Reading a Helical Binder Against a Nocardia Monooxygenase

The target is an antibiotic biosynthesis monooxygenase from Nocardia, and the patch in play poses a mixed chemical problem. I145 and V86 offer some grease, while E146 and D150 bring negative charge. H141, H155 and H165 are aromatic but also polar. A glycine-rich strand, H165 to R170, has few side chains to hold, so much of what it offers is backbone. A binder here has to satisfy all of these at once.

Target sequence: MNHPDLAGIVLARHQVDDPEHQQFMAARLAERDLPPGLAAVIVLLDLRGTAVLTQELWTIPPTATTVFRPRHSLIFDPDGASDCTVVTTFTFPTDRDAAAWTDLLAEALRSHPAEGLLAQRLSTHGDSVLNCSDWTAPAAHQAFIENTPDTAAWHRVSNYPGLTHGPGARCRVYRPGEF

The binder is a 67-residue helical miniprotein. Helix 2 runs past I145, E146, D150, H155 and N159 of the target, and helix 3 faces the glycine-rich strand. Both chains have a residue called R48, so the text always says which one is meant.

Starting binder sequence: MSAEEFLDDLLSRIDDEEAAERVRRLFEKFMRSGAESGGSSEEEAIERFKAMIIGYSDDDAVVEAVR

Modelled complex:
């Protein structure tokens, strides 16, 4: 999703009991009216069938408690078809650490893009980072985890002091009428 | 708990030998990366590994074993 000048991104997670309820919840969330300032709602189906995630893309400041501000948007293949969007949060000892880490990650990816990675979006809220990435398939993301480059740059990213790996999910974007 | 003790306990809970071998290799990669960086403790590397498995693995037995 390419939107100009976002003021903020609001992430929400909605637990569901099973994949049938997941589809029902996703359809409900996708049918919402978009008030002024809400440019889009991206609805994501967790691949384990346990949750629906939403990303609200705001062009004016939302009133939510946690609002992520875009910091990096890397587009590696704008026309590629994505079958997996990975959403992960990370936390750090300070907001400066969160910002510095996102800069290190963006530089590592620009220098050596991962196979199957189509786009990477990084945003921050205080000491927290929202990482969203589009992959050609879940297997491509798994291969990246297993084969992350053995370089000083990637070791610094992976082992940044005080980095806490928050909840993560592999998801598929919900597209009405295709399921 | 040491990395070796954690790994032994984890692998003892995974019945599928191929799944256990994949888990072992990934864990060793995580721990090697942490050691080479010098930027994180053994405990921090273990917690990142656990979070990664819980967040991304599609193998319920592996996820439960990590919990």
């Amino acid at each position: 999703m390419n939107h100009p000048d976002l003021a903020g991104i609001v992430l929400a997670r909605h637990q569901v009991d099973d994949p049938e309820h997941q589809q029902f919840m996703a359809a409900r969330l996708a049918e919402r009216d978009l008030p002024p300032g809400l440019a889009a709602v991206i609805v994501l189906l967790d691949l384990r069938g346990t949750a629906v995630l939403t990303q609200e893309l705001w062009t004016i400041p939302p009133t939510a408690t946690t609002v992520f501000r875009p910091r990096h948007s890397l587009i590696f293949d704008p026309d590629g078809a994505s079958d997996c969007t990975v959403v992960t949060t990370f936390t750090f000892p300070t907001d400066r650490d969160a910002a510095a880490w996102t800069d290190l990650l963006a530089e590592a990816l620009r220098s050596h893009p991962a196979e199957g990675l189509l786009a990477q979006r990084l945003s921050t809220h205080g000491d927290s980072v929202l990482n969203c990435s589009d992959w050609t398939a879940p297997a491509a993301h798994q291969a990246f985890i297993e084969n992350t480059p053995d370089t000083a740059a990637w070791h610094r990213v992976s082992n940044y002091p005080g980095l806490t790996h928050g909840p993560g999910a592999r998801c598929r974007v919900y597209r009405p009428g295709e399921f | 708990m040491s990395a070796e003790e954690f790994l032994d306990d984890l692998l003892s809970r995974i019945d599928d030998e191929e799944a256990a071998e994949r888990v072992r290799r990934l864990f060793e990669k995580f721990m090697r990366s942490g050691a080479e960086s010098g930027g994180s403790s053994e405990e921090e590397a273990i917690e990142r590994f656990k979070a990664m498995i819980i967040g991304y693995s599609d193998d319920d037995a592996v996820v439960e074993a990590v919990r």

Nothing here was made or tested in a lab: the structures and the binding outcomes are all computed predictions. Each round changes the parent sequence, meaning the best design so far, and is judged against it.

1. The first round is S37L, on helix 2 of the binder. Put simply, S37L is predicted to make this binder stick to the target far less tightly. In the parent sequence, S37 is a small polar residue resting against the target's H155 and N159. With leucine there, the model no longer settles on a reliable placement, so no new contacts can be read. A plausible reason is that a bulky, greasy side chain suits this polar spot poorly. The parent sequence is unchanged.

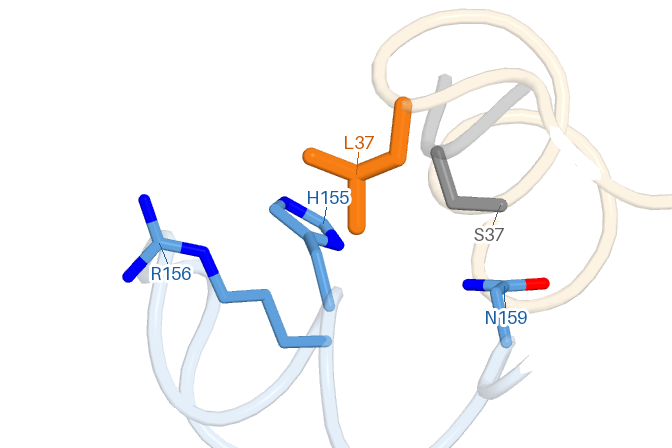
S37L on the binder, shown with H155, R156 and N159 of the target; the old side chain is gray, the new one orange and the target's residues blue. Each close-up shows one of several predicted models, with close polar atoms joined by dashes; the text goes by what most predictions agree on, which may be fewer bonds.

2. Next comes E36G, one position earlier on helix 2. E36G leaves the binder a weaker binder, by prediction. The original E36 hydrogen-bonds to the target's H155, but it also sits near D150, where two negative charges repel. Glycine has no side chain to do either, and the complex is no longer placed with confidence. Losing the acid's link to H155 may outweigh relief from the repulsion. The parent sequence stays.

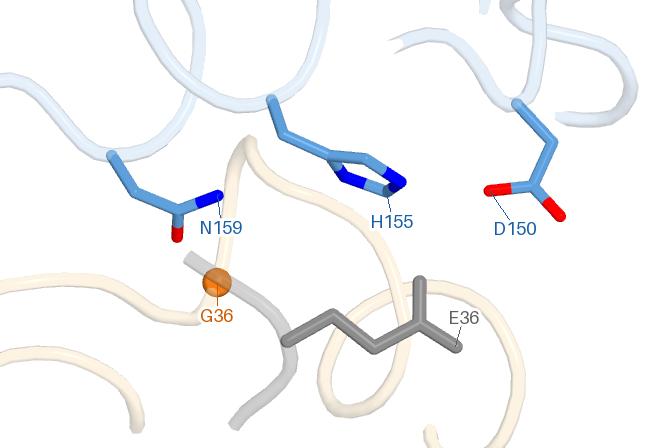
E36G, laid onto the earlier design's pose, with D150, H155 and N159 of the target.

3. This round is M52G, on helix 3. Consequence of M52G: strongly weakened binding, according to the model. M52 lies against the target's I145, one greasy residue touching another. Glycine removes that side chain, and the predicted pose becomes unreliable. Glycine also makes a helix more flexible, which may be what hurts here. The parent sequence carries on as it was.

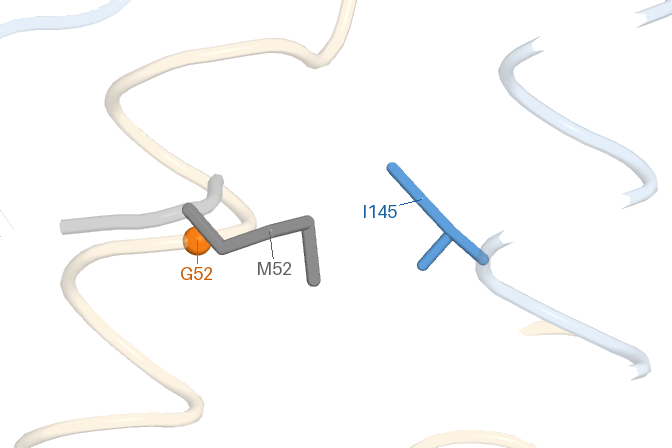
M52G on the binder, shown with I145 of the target.

4. Position 36 returns with E36Y, which trades a charged side chain for a large aromatic one. The E36Y form of the binder is predicted to grip the target less tightly. Tyrosine brings no negative charge near D150, yet the model again finds no dependable arrangement. As the acid is gone, so is its hydrogen bond to the target's H155, and that may matter more than the eased repulsion. E36 is kept.

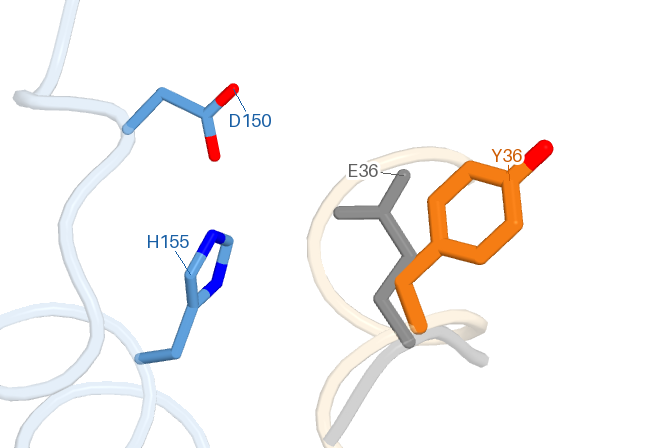
E36Y on the binder, shown with D150 and H155 of the target.

5. The pair G39L/S40I falls in the loop after helix 2. The interface with the target after G39L/S40I is plausibly more stable, the model predicts. G39 and S40 had only slight contact with the target. Now L39 rests against H155 and N159, and I40 against N159. Elsewhere, the binder's R48 gains side-chain hydrogen bonds to the backbone of the target's Y160 and L163. In exchange, S33 and E36 lose their hydrogen bonds to H155, and E36 is no longer close to D150. Added greasy surface may help, but the two mutations cannot be separated. Both enter the parent sequence.

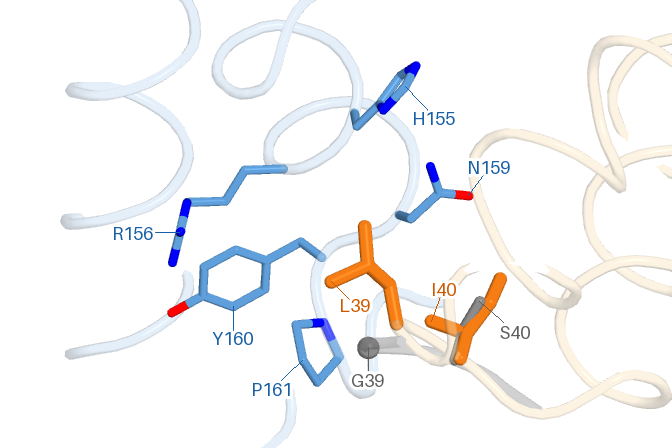
G39L/S40I on the binder, shown with H155, R156, N159, Y160 and P161 of the target.

6. This round is E44L/M52G, both on helix 3. Put simply, E44L/M52G is predicted to make this binder stick to the target far less tightly. E44 had only a slight brush with the target's G162, while M52 lay against I145. Neither new residue can be placed with confidence. The glycine at 52 again risks loosening the helix, but this round alone cannot say how much of the loss belongs to E44L. The parent sequence keeps G39L/S40I and nothing more.

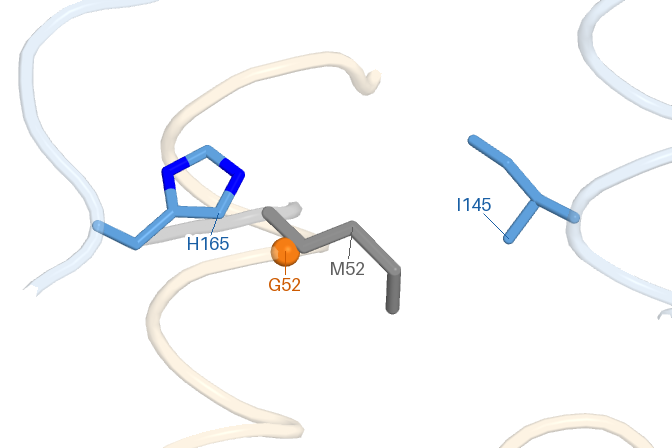
M52G from the E44L/M52G pair, shown with I145 and H165 of the target.

7. Now G55S, on the part of helix 3 that faces the glycine-rich strand. G55S leaves the binder a much stronger binder, by prediction. G55 only grazed the target's G168, A169 and R170. S55 sits against G168, and its side chain hydrogen-bonds to that residue's backbone. Separately, the binder's R67 is no longer close to the target's R48, so a like-charge clash disappears. A small polar side chain probably suits a strand that offers mainly backbone. G55S joins the parent sequence.

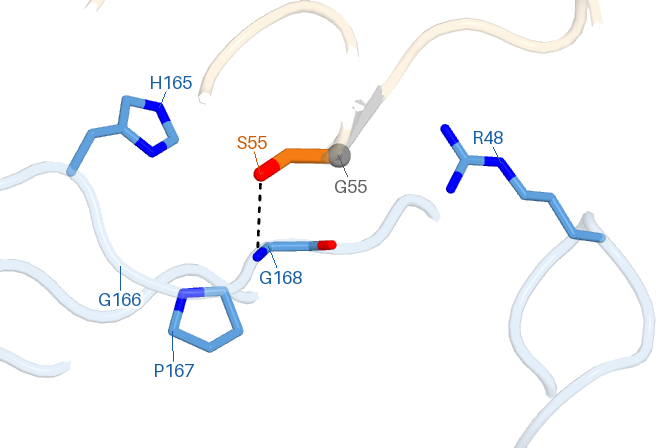
G55S on the binder, shown with R48, H165, G166, P167 and G168 of the target.

8. S57Y lies in the loop just after helix 3. Consequence of S57Y: preserved binding, in the model's estimate. The binder's backbone at 57 hydrogen-bonds to the target's R48 with either residue, since that bond does not use the side chain. Tyrosine adds contact with Q142. Meanwhile L26 and Y56 lose their contact with I145, and S33 loses its hydrogen bond to N159. These gains and losses may roughly cancel. With no improvement, S57 stays.

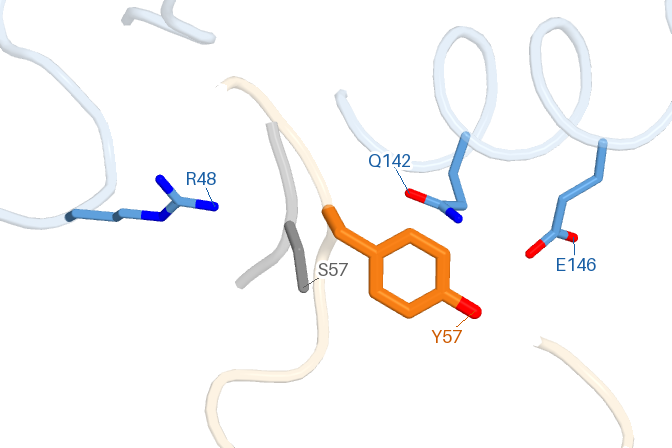
S57Y on the binder, shown with R48, Q142 and E146 of the target.

9. The next pair is S37D/L39G, at the end of helix 2 and in the loop beyond. The S37D/L39G form of the binder is predicted to grip the target less tightly. In the current parent, S37 has no lasting contact, and D37 has none either. L39 does touch H155 and N159, and G39 gives that up. L26 also loses I145, and S33 loses a hydrogen bond to N159. Less greasy contact is a likely factor, though the aspartate could contribute too. The parent sequence does not change.

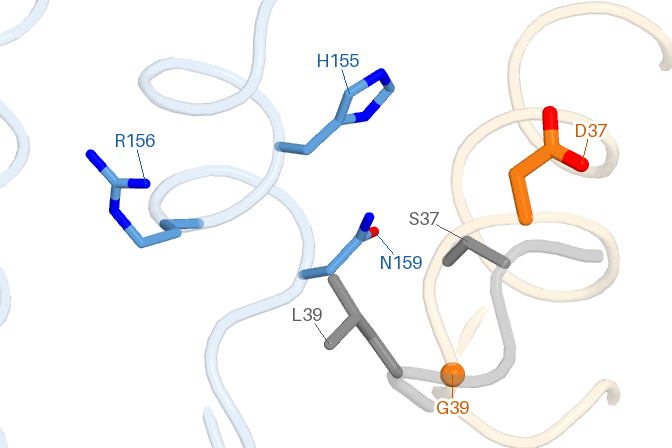
S37D/L39G on the binder, shown with H155, R156 and N159 of the target.

10. K29S/Y56F touches both helices, K29 on helix 2 and Y56 on helix 3. The interface with the target after K29S/Y56F is plausibly far less stable, the model predicts. K29 lay along E146, N147 and T148 and hydrogen-bonded to the backbone of T148; S29 keeps only a slight touch on E146. F56 still covers V86, H141, G168, A169 and R170, but it loses the hydrogen bond to T88 and contact with I145 and H165. Both sites lose polar contacts, so the harm cannot be assigned to one. Neither mutation is kept.

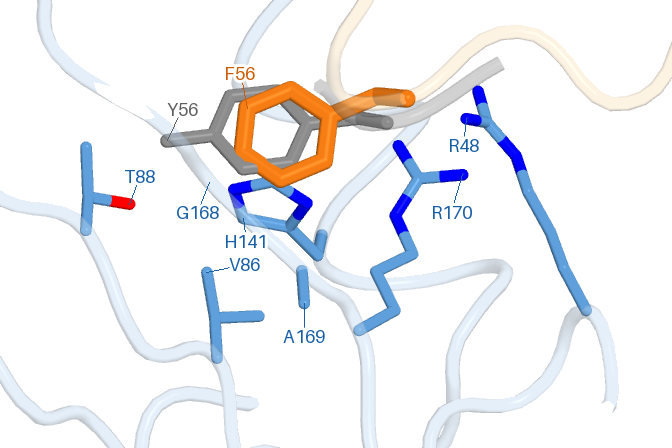
Y56F from the K29S/Y56F pair, shown with R48, V86, T88, H141, G168, A169 and R170 of the target.

11. A51K/S55D puts two charged residues on helix 3. Put simply, A51K/S55D is predicted to make this binder stick to the target less tightly. Locally, contact grows: K51 reaches H165 and G166, while D55 keeps the hydrogen bond to the backbone of G168 and adds P167. The binder's R48 also gains contact with N159 and H165. But Y56 loses contact with T88 and H165. The larger side chains may disturb that neighbor, though neither can be blamed alone. A51 and S55 remain.

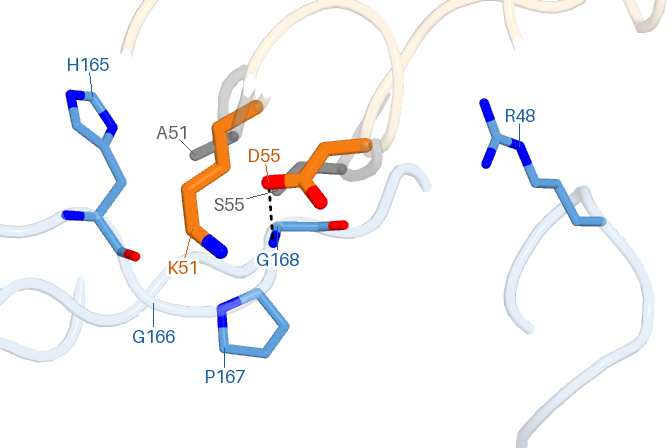
A51K/S55D on the binder, shown with R48, H165, G166, P167 and G168 of the target.

12. Y56H changes the residue with the widest reach on helix 3. Y56H leaves the binder a much weaker binder, by prediction. Y56 touches V86, T88, H141, I145, H165, G168, A169 and R170, with a side-chain hydrogen bond to T88 and a backbone one to R170. With histidine, no trustworthy pose emerges. Histidine is smaller and lacks tyrosine's hydroxyl, so it probably cannot fill the same role. Y56 is retained.

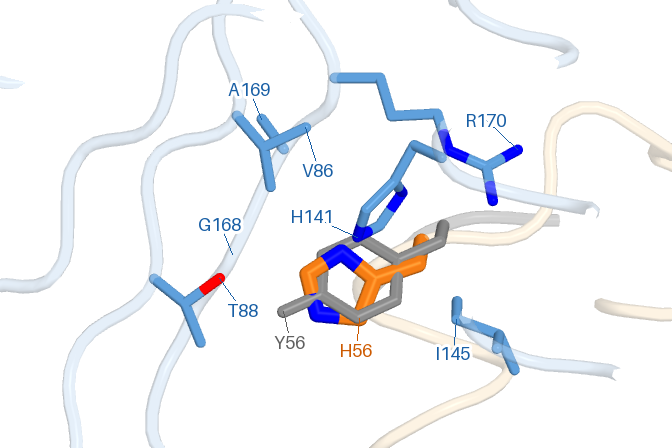
Y56H on the binder, shown with V86, T88, H141, I145, G168, A169 and R170 of the target.

13. A51L/I54K is another helix 3 pair. Consequence of A51L/I54K: strongly weakened binding, according to the model. The listed contacts hardly move. L51 still rests against H165, as A51 did, and position 54 still hydrogen-bonds through its backbone to the target's R48. The contacts therefore do not explain the drop, nor show which mutation is responsible. The parent sequence goes on without them.

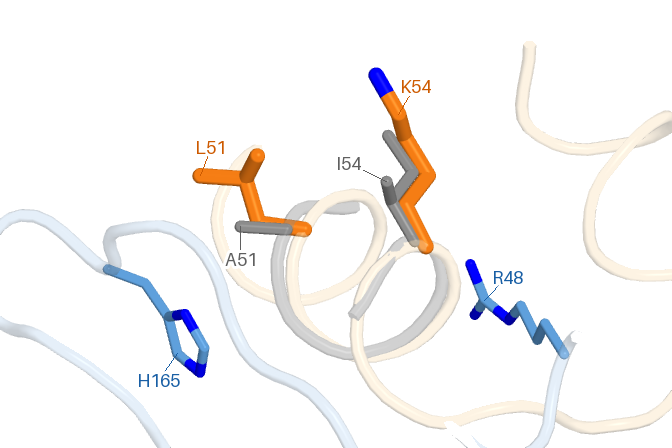
A51L/I54K on the binder, shown with R48 and H165 of the target.

14. A51Y/Y56H places a tyrosine at 51 and a histidine at 56. The A51Y/Y56H form of the binder is predicted to grip the target far less tightly. Y51 keeps H165 and gains a side-chain hydrogen bond to the backbone of G166. H56, however, holds only H141 and G168, plus its backbone bond to R170. The binder's R48 loses contact with L163, and S55 loses its hydrogen bond to G168. The new tyrosine seemingly does not make up for the lost one, though the effects are mixed together. Both original residues stay.

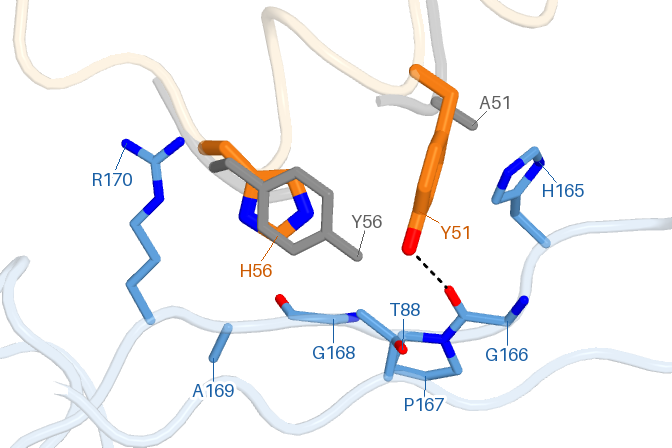
A51Y/Y56H on the binder, shown with T88, H165, G166, P167, G168, A169 and R170 of the target.

15. G34A is a small change on helix 2. The interface with the target after G34A is plausibly more stable, the model predicts. Position 34 only skims N159, before and after. Nearby, S37 now touches N159, while E36 comes back close to D150 and L39 loses H155. These shifts do not clearly account for the gain. Alanine favors a helix more than glycine does, so a steadier helix 2 is a reasonable guess. G34A is carried forward.

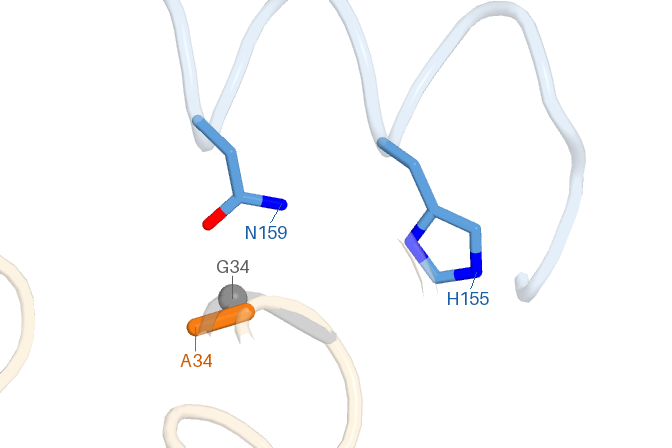
G34A on the binder, shown with H155 and N159 of the target.

16. M52A shortens the side chain at 52 on helix 3. Put simply, M52A is predicted to make this binder stick to the target about as well as before. A52 gives up I145 and has just a glancing contact with H165, and Y56 loses contact with T88. The backbone of I53 gains a hydrogen bond to the target's R48. Alanine, unlike glycine, supports a helix, which may be why the shorter side chain is tolerated. Without a gain, M52 stays.

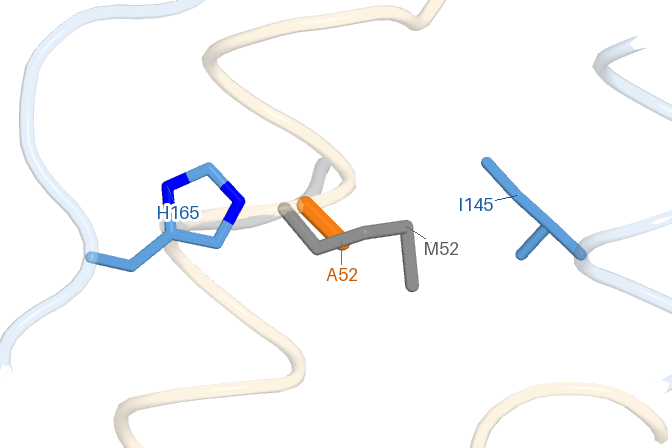
M52A on the binder, shown with I145 and H165 of the target.

17. I54V/S55E alters two neighbors on helix 3. I54V/S55E leaves the binder a weaker binder, by prediction. V54 picks up a backbone hydrogen bond to the target's R48, which I54 lacks in the current parent. E55 keeps the bond to the backbone of G168 and also touches H165 and P167. L39 gains P161, but Y56 loses A169. More contacts do not bring a better result here, and the contacts do not settle why. Neither mutation is adopted.

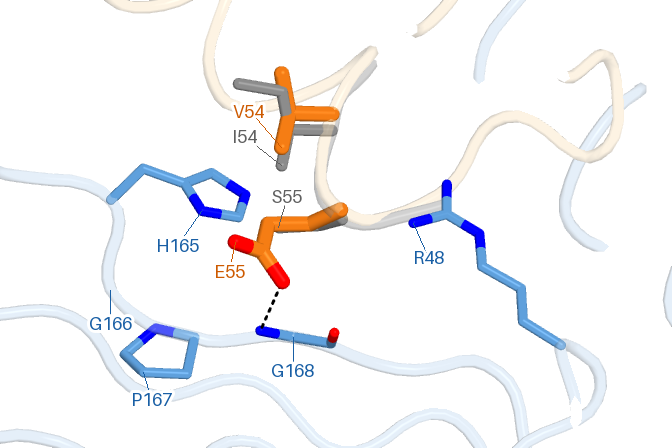
I54V/S55E on the binder, shown with R48, H165, G166, P167 and G168 of the target.

The best design is therefore the one carrying G34A, G39L, S40I and G55S, predicted to bind far better than the starting binder.

Final binder sequence: MSAEEFLDDLLSRIDDEEAAERVRRLFEKFMRSAAESGLISEEEAIERFKAMIISYSDDDAVVEAVR

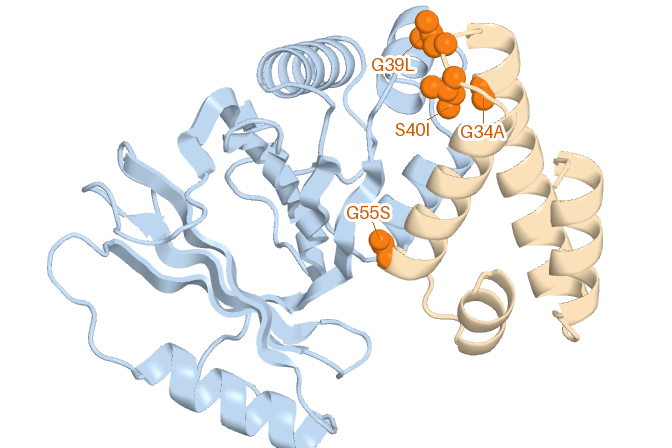
The whole final complex, with the target pale blue, the binder pale orange, and the side chains that differ from the start as orange spheres.

What does this target want from a binder? The predictions favor a tyrosine at 56 above all. It spans the greasy and polar parts of the site and hydrogen-bonds to T88. Histidine alone does badly there, and phenylalanine does badly in company with K29S.

Facing the glycine-rich strand, position 55 favors a small polar residue. Serine clearly beats glycine, while aspartate and glutamate fare worse, each alongside a second mutation. At 51, alanine fits against H165; lysine, leucine and tyrosine all appear in weaker designs, though always with a partner. At 52, methionine and alanine look equivalent, and glycine is best avoided.

On helix 2, glutamate at 36 is favored over glycine or tyrosine, despite its uneasy position near D150. Serine at 37 is favored over leucine. Alanine at 34 beats glycine, even though it hardly meets the target. In the following loop, leucine at 39 and isoleucine at 40 help as a pair, giving H155 and N159 greasy cover.

Some contacts remain less tested. K29 reaches E146 and T148, but was changed only together with Y56. The binder's R48 hydrogen-bonds to the backbone of S158, Y160 and L163 in the final model, and was never changed. Keeping both is the cautious choice. The broader lesson is that extra contacts alone do not ensure a better prediction: side chains here need to fit without disturbing Y56 or loosening the helices.